The target is an ankyrin repeat domain-containing protein from Paracoccaceae, and the sequence shown may be one domain of it: MNAVVDGDDARVRRLLDDGAEPDDVDKAGWCALHFAAQECSEKMVKMLVKAGANLELREKYGNTPLWRAVSNYRGGAEVISTLLEVGANPDAENKSGVSPRDMANTIANYDTAKFFENY
The starting binder is a nanobody, numbered sequentially along its chain: QVQLQESGGGLVQPGGSLRLSCAASGFLDDDYSVRWYRQAPGEEREFVAFINGDGSKTNYADSVKGRFTISRDNGKNTLYLQMNSLKPEDTAVYFCVAINEEERPSWGQGTQVTVSS

A model of the two together, with the target as the first chain:
Amino acid sequence: MNAVVDGDDARVRRLLDDGAEPDDVDKAGWCALHFAAQECSEKMVKMLVKAGANLELREKYGNTPLWRAVSNYRGGAEVISTLLEVGANPDAENKSGVSPRDMANTIANYDTAKFFENY
Amino acid sequence: QVQLQESGGGLVQPGGSLRLSCAASGFLDDDYSVRWYRQAPGEEREFVAFINGDGSKTNYADSVKGRFTISRDNGKNTLYLQMNSLKPEDTAVYFCVAINEEERPSWGQGTQVTVSS
């Protein structure tokens, strides 16, 4: 998890190869995939997904990694598309009843709703 | 890019067993992990099982643990989902997906499993 926060791709790969669990969570319920999605790091997301990361872990507010990817989207990186293409649930509501799709329809700065058109 | 085709679905009574196959066209090596998903009509797609590239690591949804077993035979480019003690709530279309770091994920077309009296 700390290697993901630091953006250390090589260390993350070594840890996963050595059997580190991608689904370990911190006190707030954040797993590595939450952090990778929030940082919009497509490379980290792909490594974690290939290693078997649970796409639907919910942190203390009920947000999934896909929800974090939509909330923090700043253009460019294809983390939203990557998560959707591997089966992340676009309609997984947080504790307030807000799904990643709902977030995409609410965000004014970018047209993230287009990523959800075929899901 | 790998192309996948599921097979082995069908109608089975509660308590019965089925083995699903996911056959890959092309080369399915240790760079690919595979997941099985299922989707019942009107419901969201649900994760079922995961297997990594060399088969050394597996993971399962809580709803299927102890009943389903994922495996792979890279020499035959085929993955399997052994489904035992089937329940009506296991009724769904089952999909396999192959994932590496370089290519878009490859999904199969799905195979129908129906568990009914």
């Amino acid at each position: 998890m700390n290697a993901v926060v630091d953006g250390d791709d090589a260390r993350v790969r070594r840890l996963l190869d050595d059997g580190a669990e991608p689904d370990d969570v911190d006190k707030a319920g954040w797993c590595a995939l939450h952090f990778a999605a929030q940082e919009c790091s497509e490379k980290m997301v792909k490594m974690l997904v290939k290693a078997g990361a649970n796409l639907e872990l919910r942190e203390k507010y009920g947000n999934t990694p896909l929800w974090r990817a939509v909330s923090n989207y700043r253009g460019g990186a294809e983390v939203i598309s990557t998560l959707l293409e591997v089966g992340a649930n676009p309609d997984a509501e947080n504790k307030s009843g807000v799904s990643p799709r709902d977030m995409a329809n609410t965000i004014a700065n970018y047209d993230t709703a287009k990523f959800f058109e075929n899901y | 890019q790998v192309q996948l085709q599921e097979s082995g679905g069908g109608l089975v009574q509660p308590g019965g067993s089925l083995r699903l196959s996911c056959a890959a066209s092309g080369f399915l090596d240790d760079d690919y992990s595979v997941r099985w998903y299922r989707q019942a009509p009107g419901e969201e797609r649900e994760f079922v099982a995961f297997i990594n590239g060399d088969g050394s690591k597996t993971n399962y949804a809580d709803s299927v643990k102890g009943r389903f077993t994922i495996s792979r035979d890279n020499g035959k480019n085929t993955l399997y989902l052994q489904m035992n003690s089937l329940k009506p709530e296991d009724t769904a279309v089952y999909f396999c997906v192959a994932i590496n770091e370089e290519e878009r994920p490859s999904w199969g077309q799905g195979t129908q499993v129906t568990v009914s009296s």
Every structure here is a computed model, and every outcome is a model's score of a predicted interface rather than a laboratory measurement.

What happens when Ser33→Phe + Pro105→Ala is made in the starting nanobody, which serves as the template? Ser33, in CDR1, hydrogen-bonds through its side chain to the backbone of the target's Lys50 and rests against that residue. Pro105, in CDR3, packs on the target's Glu85 and Val86.

The mutant is strongly disfavored by the calculation, so the template stays as it is. Phe33 still packs on the target's Lys50 but has no hydrogen bond to it, and Ala105 keeps only Glu85. The binder's Asp31 also loses its backbone hydrogen bond to Lys50. A likely reason is that phenylalanine cannot replace serine's polar contact, though the paired edit leaves the blame unproven.

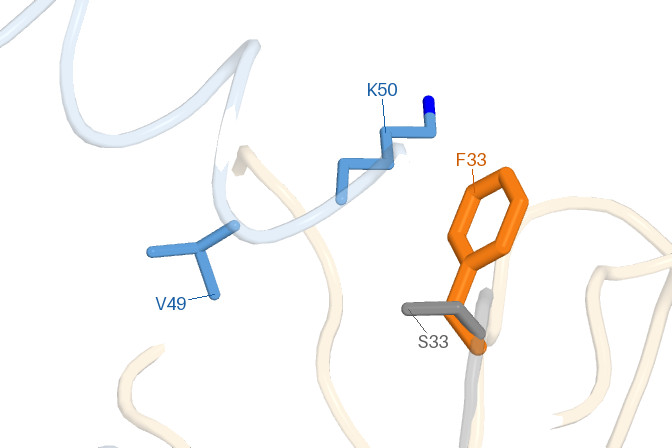
Close-up of Ser33→Phe, with the old side chain gray, the new one orange, and the target's Val49 and Lys50 blue. These views use one predicted model apiece and draw its polar contacts as dashes; the text goes by what most predictions agree on, which may be fewer bonds.

Does Ile99→Phe + Pro105→Ala change the picture? Both edits are in CDR3 of the starting nanobody. Ile99 packs on the target's Val49 and Val86, and Pro105 on Glu85 and Val86.

This mutant is predicted to be beneficial, and it becomes the new template. Phe99 reaches the target's Lys46, Val49, Lys50, Thr82 and Val86, while Ala105 keeps both of proline's contacts. The binder's Asp31 now forms a salt bridge with the target's Lys50. The larger aromatic side chain probably helps by covering more of the surface. The two edits are not separated, but Pro105→Ala alone evidently does not guarantee success, since the previous mutant has it too.

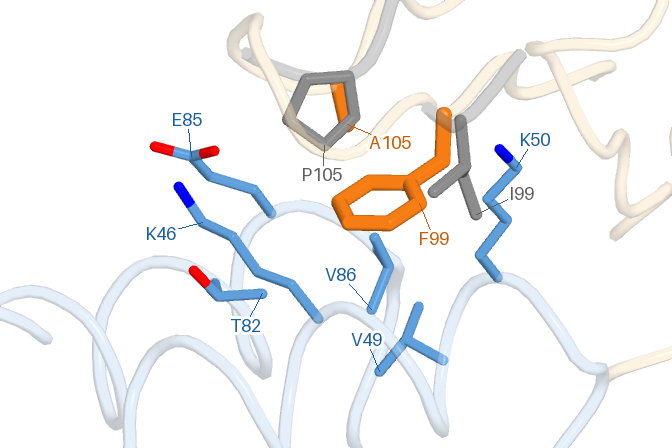
Close-up of Ile99→Phe and Pro105→Ala, with the target's Lys46, Val49, Lys50, Thr82, Glu85 and Val86.

With Phe99 and Ala105 now in the template, what does Arg35→Tyr + Phe99→Trp do? Arg35, in CDR1, hydrogen-bonds through its side chain to the backbone of the target's Val49 and Ala53 and packs on Val49. Phe99 makes the broad set of contacts just described.

The pair is computed to be highly unfavorable, and the template is kept. Yet Tyr35 retains all of arginine's listed contacts, and Trp99 loses only Thr82. The losses lie nearby: the binder's Asp31 gives up its salt bridge with the target's Lys50, and Ser33 loses both its hydrogen bond and its packing there. Perhaps the bulkier tryptophan disturbs these neighbors, but the contacts do not settle it.

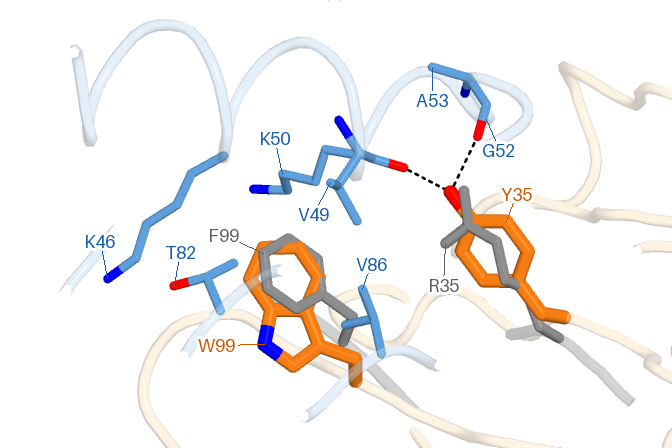
Close-up of Arg35→Tyr and Phe99→Trp, with the target's Lys46, Val49, Lys50, Gly52, Ala53, Thr82 and Val86.

Can the template accept Phe50→Lys + Phe99→Gly? The binder's Phe50, in CDR2, packs on the target's Lys50, Ala51 and Gly52. Phe99 is the CDR3 aromatic that spans Lys46 to Val86.

The mutant is expected to hurt badly, and it is set aside. The model finds no trustworthy placement for either new residue, so there are no new contacts to read. The chemistry offers a plausible reason: two aromatic surfaces disappear, and one gives way to a positive charge beside the target's own Lys50.

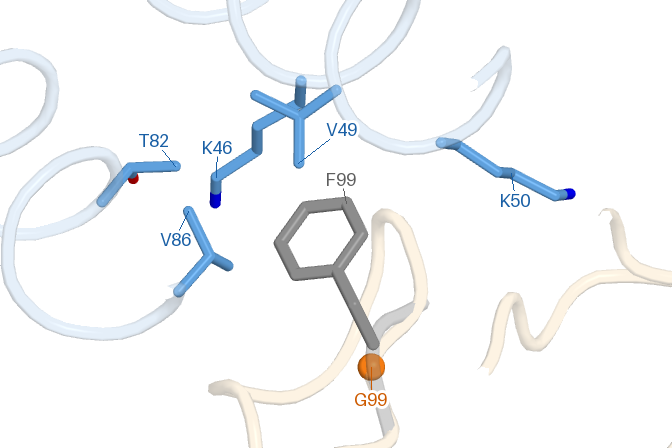
Close-up of Phe99→Gly, laid onto the earlier design's pose, with the target's Lys46, Val49, Lys50, Thr82 and Val86.

Is a milder pair at the same two positions, Phe50→Thr + Phe99→Tyr, any different? The template's Phe50 covers the target's Lys50, Ala51 and Gly52, and its Phe99 packs on Lys46, Val49, Lys50, Thr82 and Val86.

It is predicted to be strongly deleterious, so the template does not change. Tyr99 keeps every contact except Lys46, but Thr50 hardly reaches Gly52. Elsewhere, the binder's Glu101 loses a backbone hydrogen bond to the target's Lys46. The small threonine probably leaves too little packing surface, although the tyrosine edit could contribute.

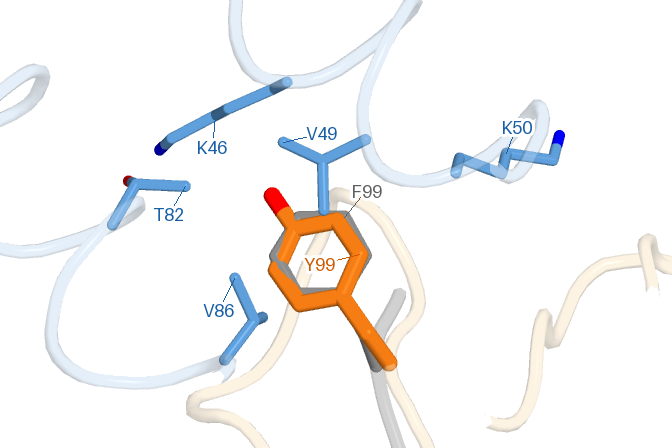
Close-up of Phe99→Tyr, with the target's Lys46, Val49, Lys50, Thr82 and Val86.

What follows from Asp31→Tyr + Ala105→Trp? Asp31, in CDR1, forms a salt bridge with the target's Lys50. Ala105, in CDR3, packs on the target's Glu85 and Val86.

The calculation disfavors this mutant by a wide margin, and it is not carried forward. Tyr31 reaches Lys50 only through a backbone hydrogen bond, and Trp105 holds no lasting contact with the target. The binder's Glu101 does pick up a salt bridge with Lys50, evidently without making up the difference. One likely cost is the negative charge lost at position 31, but the tryptophan may matter as much.

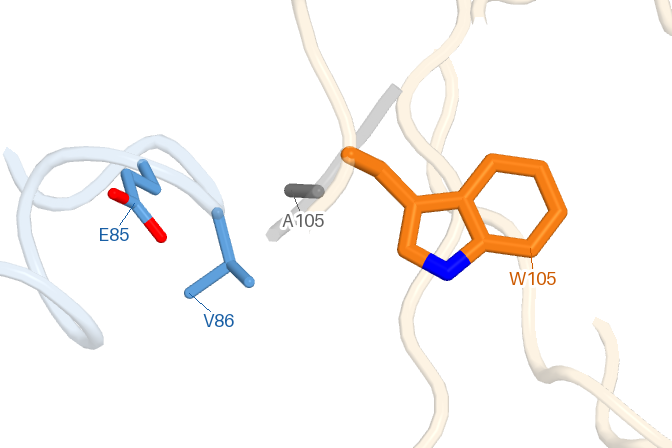
Close-up of Ala105→Trp, with the target's Glu85 and Val86.

How does the template respond to Arg35→Asp + Ala105→Val? Arg35 holds the backbone of the target's Val49 and Ala53 with its side chain and packs on Val49, while Ala105 lies against Glu85 and Val86.

The mutant is computed to be very unfavorable, and the template stands. Neither Asp35 nor Val105 is placed with confidence, so the contacts cannot explain the result. Reversing the charge and shortening the side chain at position 35 is a reasonable suspect.

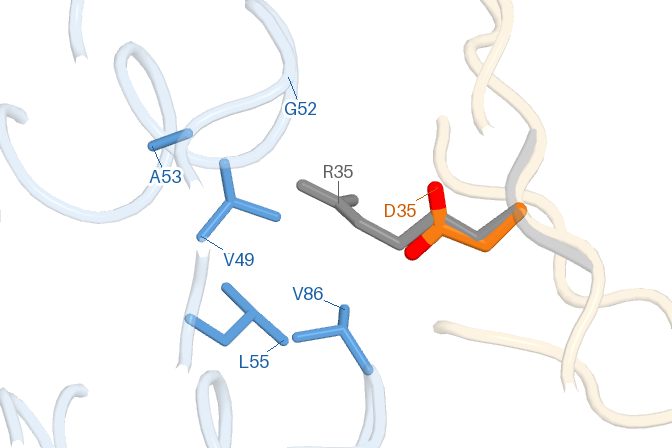
Close-up of Arg35→Asp, laid onto the earlier design's pose, with the target's Val49, Gly52, Ala53, Leu55 and Val86.

What about Asp30→Glu + Asn59→Thr, at the edge of the interface? Asp30, in CDR1, only grazes the target's Lys50, and Asn59, in CDR2, only grazes Gly52.

This mutant is predicted to be neutral, so the template is left unchanged. Glu30 makes the same faint contact with Lys50, and Thr59 has no stable one. The binder's Glu44 also moves out of its like-charge closeness to the target's Asp91. The likely reason for so little effect is that glutamate preserves the charge and neither original residue contributes much contact.

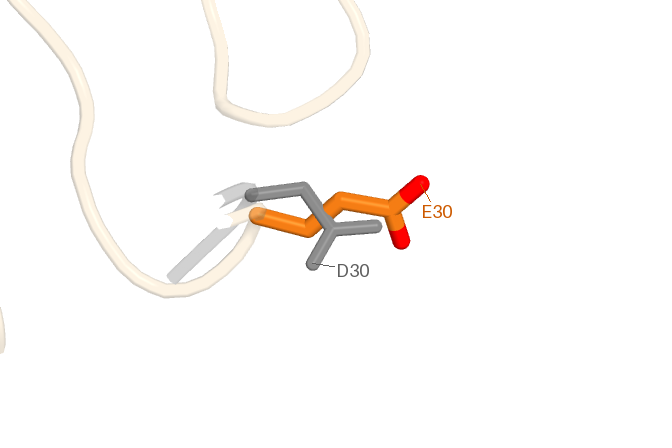
Close-up of Asp30→Glu, where no target residue is close enough to be drawn.

Can asparagine stand in for arginine twice, as Arg35→Asn + Arg104→Asn? The template's Arg35 hydrogen-bonds to the backbone of the target's Val49 and Ala53 and packs on Val49. Arg104, in CDR3, packs on the target's Glu85.

The double edit is expected to hurt severely, and the template remains. The model gives no dependable position for either asparagine. Asparagine is polar, but it is shorter than arginine and uncharged, so it probably cannot do the same work. Which position costs more is unknown.

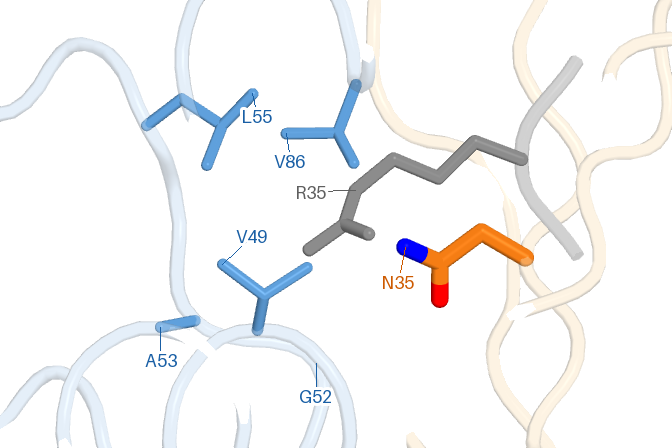
Close-up of Arg35→Asn, with the target's Val49, Gly52, Ala53, Leu55 and Val86.

Next to be asked is whether Arg35→Thr + Phe50→Leu suits the site. Arg35 brings its hydrogen bonds to the target's Val49 and Ala53, and the binder's Phe50 packs on the target's Lys50, Ala51 and Gly52.

The calculation strongly disfavors the pair, which goes no further. Both new residues lack a reliable modeled placement. Leucine is still greasy but not aromatic, and threonine is far smaller than arginine, so a loss of reach and surface is the probable cause.

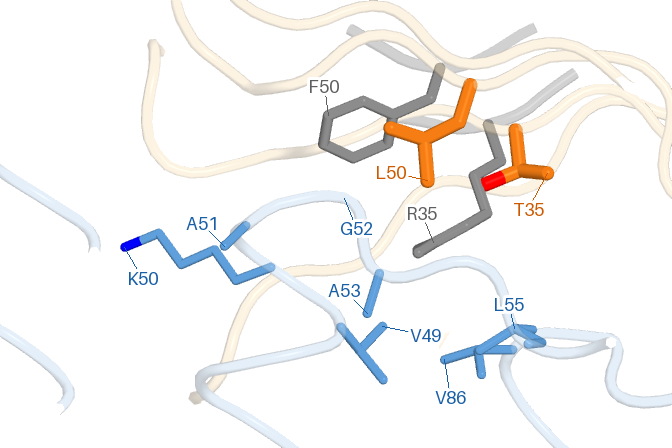
Close-up of Arg35→Thr and Phe50→Leu, with the target's Val49, Lys50, Ala51, Gly52, Ala53, Leu55 and Val86.

Would a long, uncharged side chain serve at position 35, as in Arg35→Met + Arg104→Ser? In the template, Arg35 bonds to the backbone of the target's Val49 and Ala53 and packs on Val49, and Arg104 packs on Glu85.

The mutant is predicted to be deleterious, though not by the large margin seen with the other edits at position 35. The template is retained. Met35 packs on the target's Val86 instead, Ser104 scarcely meets Glu85, and the binder's Tyr37 no longer packs on Val86. Methionine probably recovers some greasy contact but cannot supply arginine's hydrogen bonds.

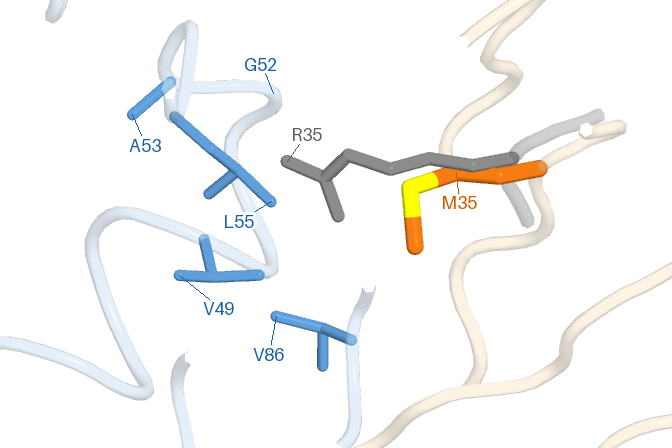
Close-up of Arg35→Met, with the target's Val49, Gly52, Ala53, Leu55 and Val86.

Do two histidines, Arg35→His + Phe50→His, fit here? They replace the arginine that holds the target's Val49 and Ala53 and the phenylalanine that covers Lys50, Ala51 and Gly52.

They are computed to be highly unfavorable, leaving the template in place. His35 makes only marginal contact with the target's Val49 and Gly52. His50 gains a hydrogen bond to the backbone of Lys50 and still packs on Ala51 and Gly52. The binder's Asp31 loses its salt bridge with Lys50. The new polar contact probably does not repay what position 35 gives up.

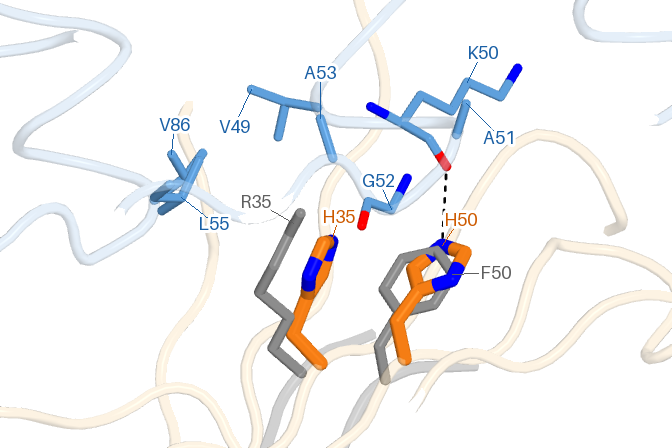
Close-up of Arg35→His and Phe50→His, with the target's Val49, Lys50, Ala51, Gly52, Ala53, Leu55 and Val86.

Is Arg35→Leu + Ala105→Trp a workable combination? The template's Arg35 makes its two side-chain hydrogen bonds to the target's backbone, and Ala105 packs on the target's Glu85 and Val86.

The mutant is expected to hurt greatly, and it is dropped. The model places neither Leu35 nor Trp105 with confidence. Leucine cannot make arginine's hydrogen bonds, which is one probable cost. Tryptophan at position 105 has now appeared in two poor mutants, but never on its own.

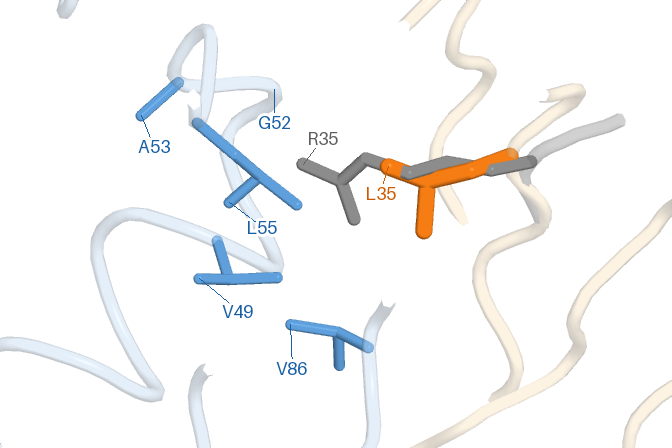
Close-up of Arg35→Leu, with the target's Val49, Gly52, Ala53, Leu55 and Val86.

Could a positive charge near the target's Glu85 be useful, as in Asp30→Glu + Ala105→Arg? Ala105 packs on Glu85 and Val86, and Asp30 lightly brushes Lys50.

The pair is predicted to be strongly deleterious, and the template persists. Arg105 only skims Glu85 and loses Val86, while Glu30 has no durable contact. The binder's Ser33 and Trp107 also lose their hydrogen bonds to the backbone of the target's Lys50 and Glu85. Because Asp30→Glu is tolerated in an earlier mutant, suspicion falls on arginine, whose bulk and charge probably suit this spot poorly.

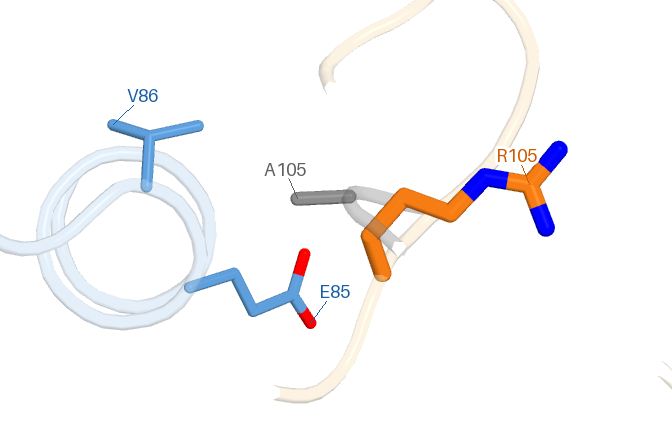
Close-up of Ala105→Arg, with the target's Glu85 and Val86.

What does Asp30→Ser + Arg104→Tyr do to the same region? Asp30 has its faint touch on the target's Lys50, and Arg104 packs on Glu85.

The calculation disfavors the mutant, this time by a plain rather than a large margin, so the template holds. Tyr104 still packs on Glu85, while Ser30 has no settled contact. Tyrosine keeps the packing but lacks the positive charge that complements glutamate, a likely though unisolated cost.

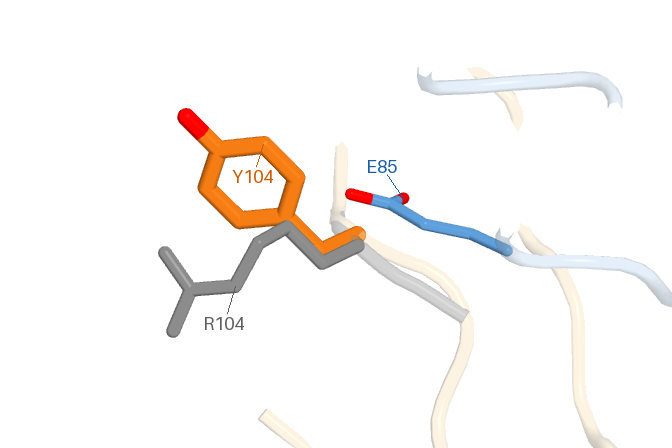
Close-up of Arg104→Tyr, with the target's Glu85.

How does CDR2 take Phe50→Tyr + Lys57→Val? The binder's Phe50 packs on the target's Lys50, Ala51 and Gly52. Lys57 forms a salt bridge with the target's Glu21 and hydrogen-bonds to the backbone of Ala51.

The mutant is computed to be unfavorable, again plainly rather than drastically, and the template survives. Tyr50 gains hydrogen bonds to the backbone of Lys50 and Ala51 and keeps its packing on Ala51 and Gly52. Val57 has no lasting contact. The lost salt bridge is the likeliest cost, since valine has no charge to offer Glu21.

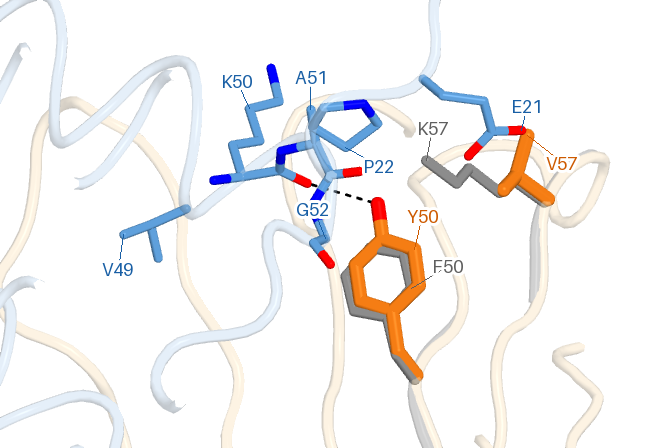
Close-up of Phe50→Tyr and Lys57→Val, with the target's Glu21, Pro22, Val49, Lys50, Ala51 and Gly52.

Can small or polar side chains replace both aromatics, as Phe50→Gln + Phe99→Thr? Phe50 covers the target's Lys50, Ala51 and Gly52, and Phe99 packs on Lys46, Val49, Lys50, Thr82 and Val86.

The change is expected to be severely harmful, and the template is not altered. Neither Gln50 nor Thr99 receives a credible placement. As with the other double replacements here, the probable problem is lost aromatic surface, with the two shares unresolved.

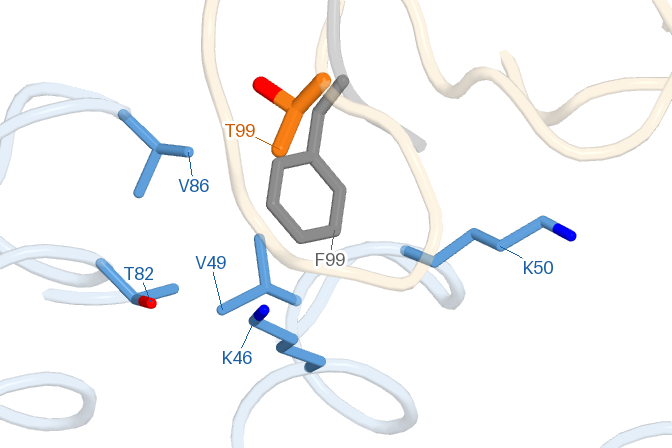
Close-up of Phe99→Thr, laid onto the earlier design's pose, with the target's Lys46, Val49, Lys50, Thr82 and Val86.

What if two acidic residues go at once, in Asp30→Asn + Glu101→Leu? Asp30 barely meets the target's Lys50. Glu101, in CDR3, does far more: a salt bridge with the target's Arg13, a backbone hydrogen bond to Lys46, and packing on Lys46, Met47 and Lys50.

The mutant is favored by the calculation and becomes the new template. Leu101 packs on the same three target residues without the salt bridge or the hydrogen bond, and Asn30 keeps the faint contact with Lys50. The binder's Asp31 also loses its salt bridge with Lys50. Leucine's greasy surface probably suits this packing better than a charged group does, but the contribution of Asn30 is not isolated.

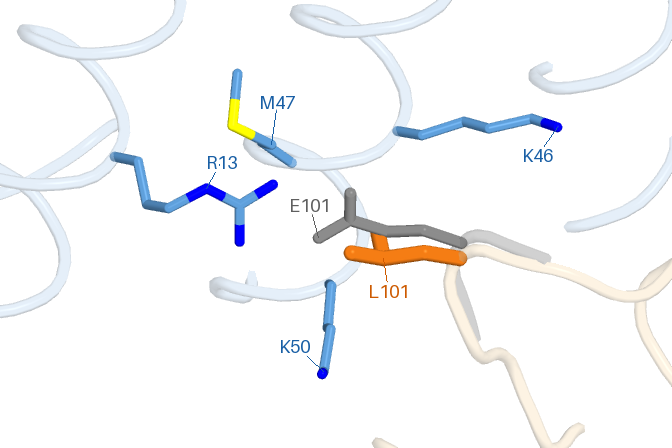
Close-up of Glu101→Leu, with the target's Arg13, Lys46, Met47 and Lys50.

With Asn30 and Leu101 in the template, how does Ser33→Lys + Asn59→Gln fare? Ser33 hydrogen-bonds to the backbone of the target's Lys50 and packs on it. Asn59 now hydrogen-bonds to the backbone of Gly52.

The mutant is predicted to be profoundly deleterious, so the template is retained. Neither new side chain is modeled with confidence. Placing a lysine beside the target's Lys50 brings like charges together, a plausible reason, although the glutamine edit cannot be cleared.

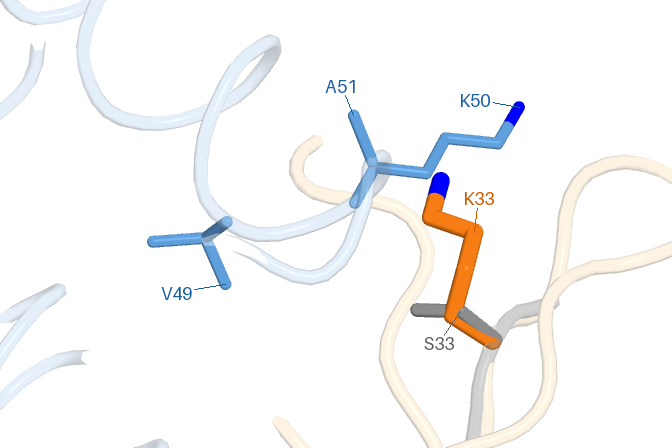
Close-up of Ser33→Lys, laid onto the earlier design's pose, with the target's Val49, Lys50 and Ala51.

Which design is best overall? It is the template that combines Ile99→Phe + Pro105→Ala with Asp30→Asn + Glu101→Leu, and it is predicted to be better than the starting nanobody: QVQLQESGGGLVQPGGSLRLSCAASGFLDNDYSVRWYRQAPGEEREFVAFINGDGSKTNYADSVKGRFTISRDNGKNTLYLQMNSLKPEDTAVYFCVAFNLEERASWGQGTQVTVSS

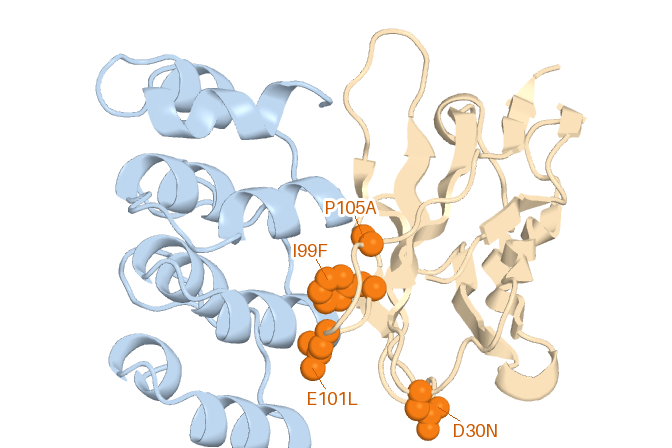
The whole final complex, with the target pale blue, the binder pale orange, and the side chains that differ from the start shown as orange spheres.

What, then, does this target want from a binder? The predictions favor a broad greasy patch framed by a few well-placed polar contacts. In CDR3, phenylalanine at position 99 is the best choice seen for the surface from the target's Lys46 to Val86, and leucine at 101 appears to suit Lys46, Met47 and Lys50. Phenylalanine at 50 is worth keeping over Lys50, Ala51 and Gly52. Tyrosine there comes with a smaller predicted loss than the other replacements, but its partner edit differs.

Arginine at 35 looks hard to replace: all seven alternatives appear in worse mutants, though always with a second edit. Serine at 33 seems to suit the backbone of Lys50, where phenylalanine and lysine both accompany large predicted losses. Lysine at 57 pairs with Glu21, and arginine at 104 complements Glu85, so both are sensible to retain. Alanine at 105 fits beside Glu85 and Val86, whereas tryptophan, valine and arginine all occur in poor mutants. Position 30 looks more forgiving, since its contact is slight.

The predictions advise against small or charged replacements for the aromatics at 50 and 99, extra positive charge near Lys50, and bulk at 105. They also warn against counting contacts alone: the tyrosine and tryptophan pair at 35 and 99 keeps most of its own and still fares badly, while leucine at 101 gives up a salt bridge in a mutant that improves. Because every mutant carries two edits, these preferences are best treated as leads to test one at a time.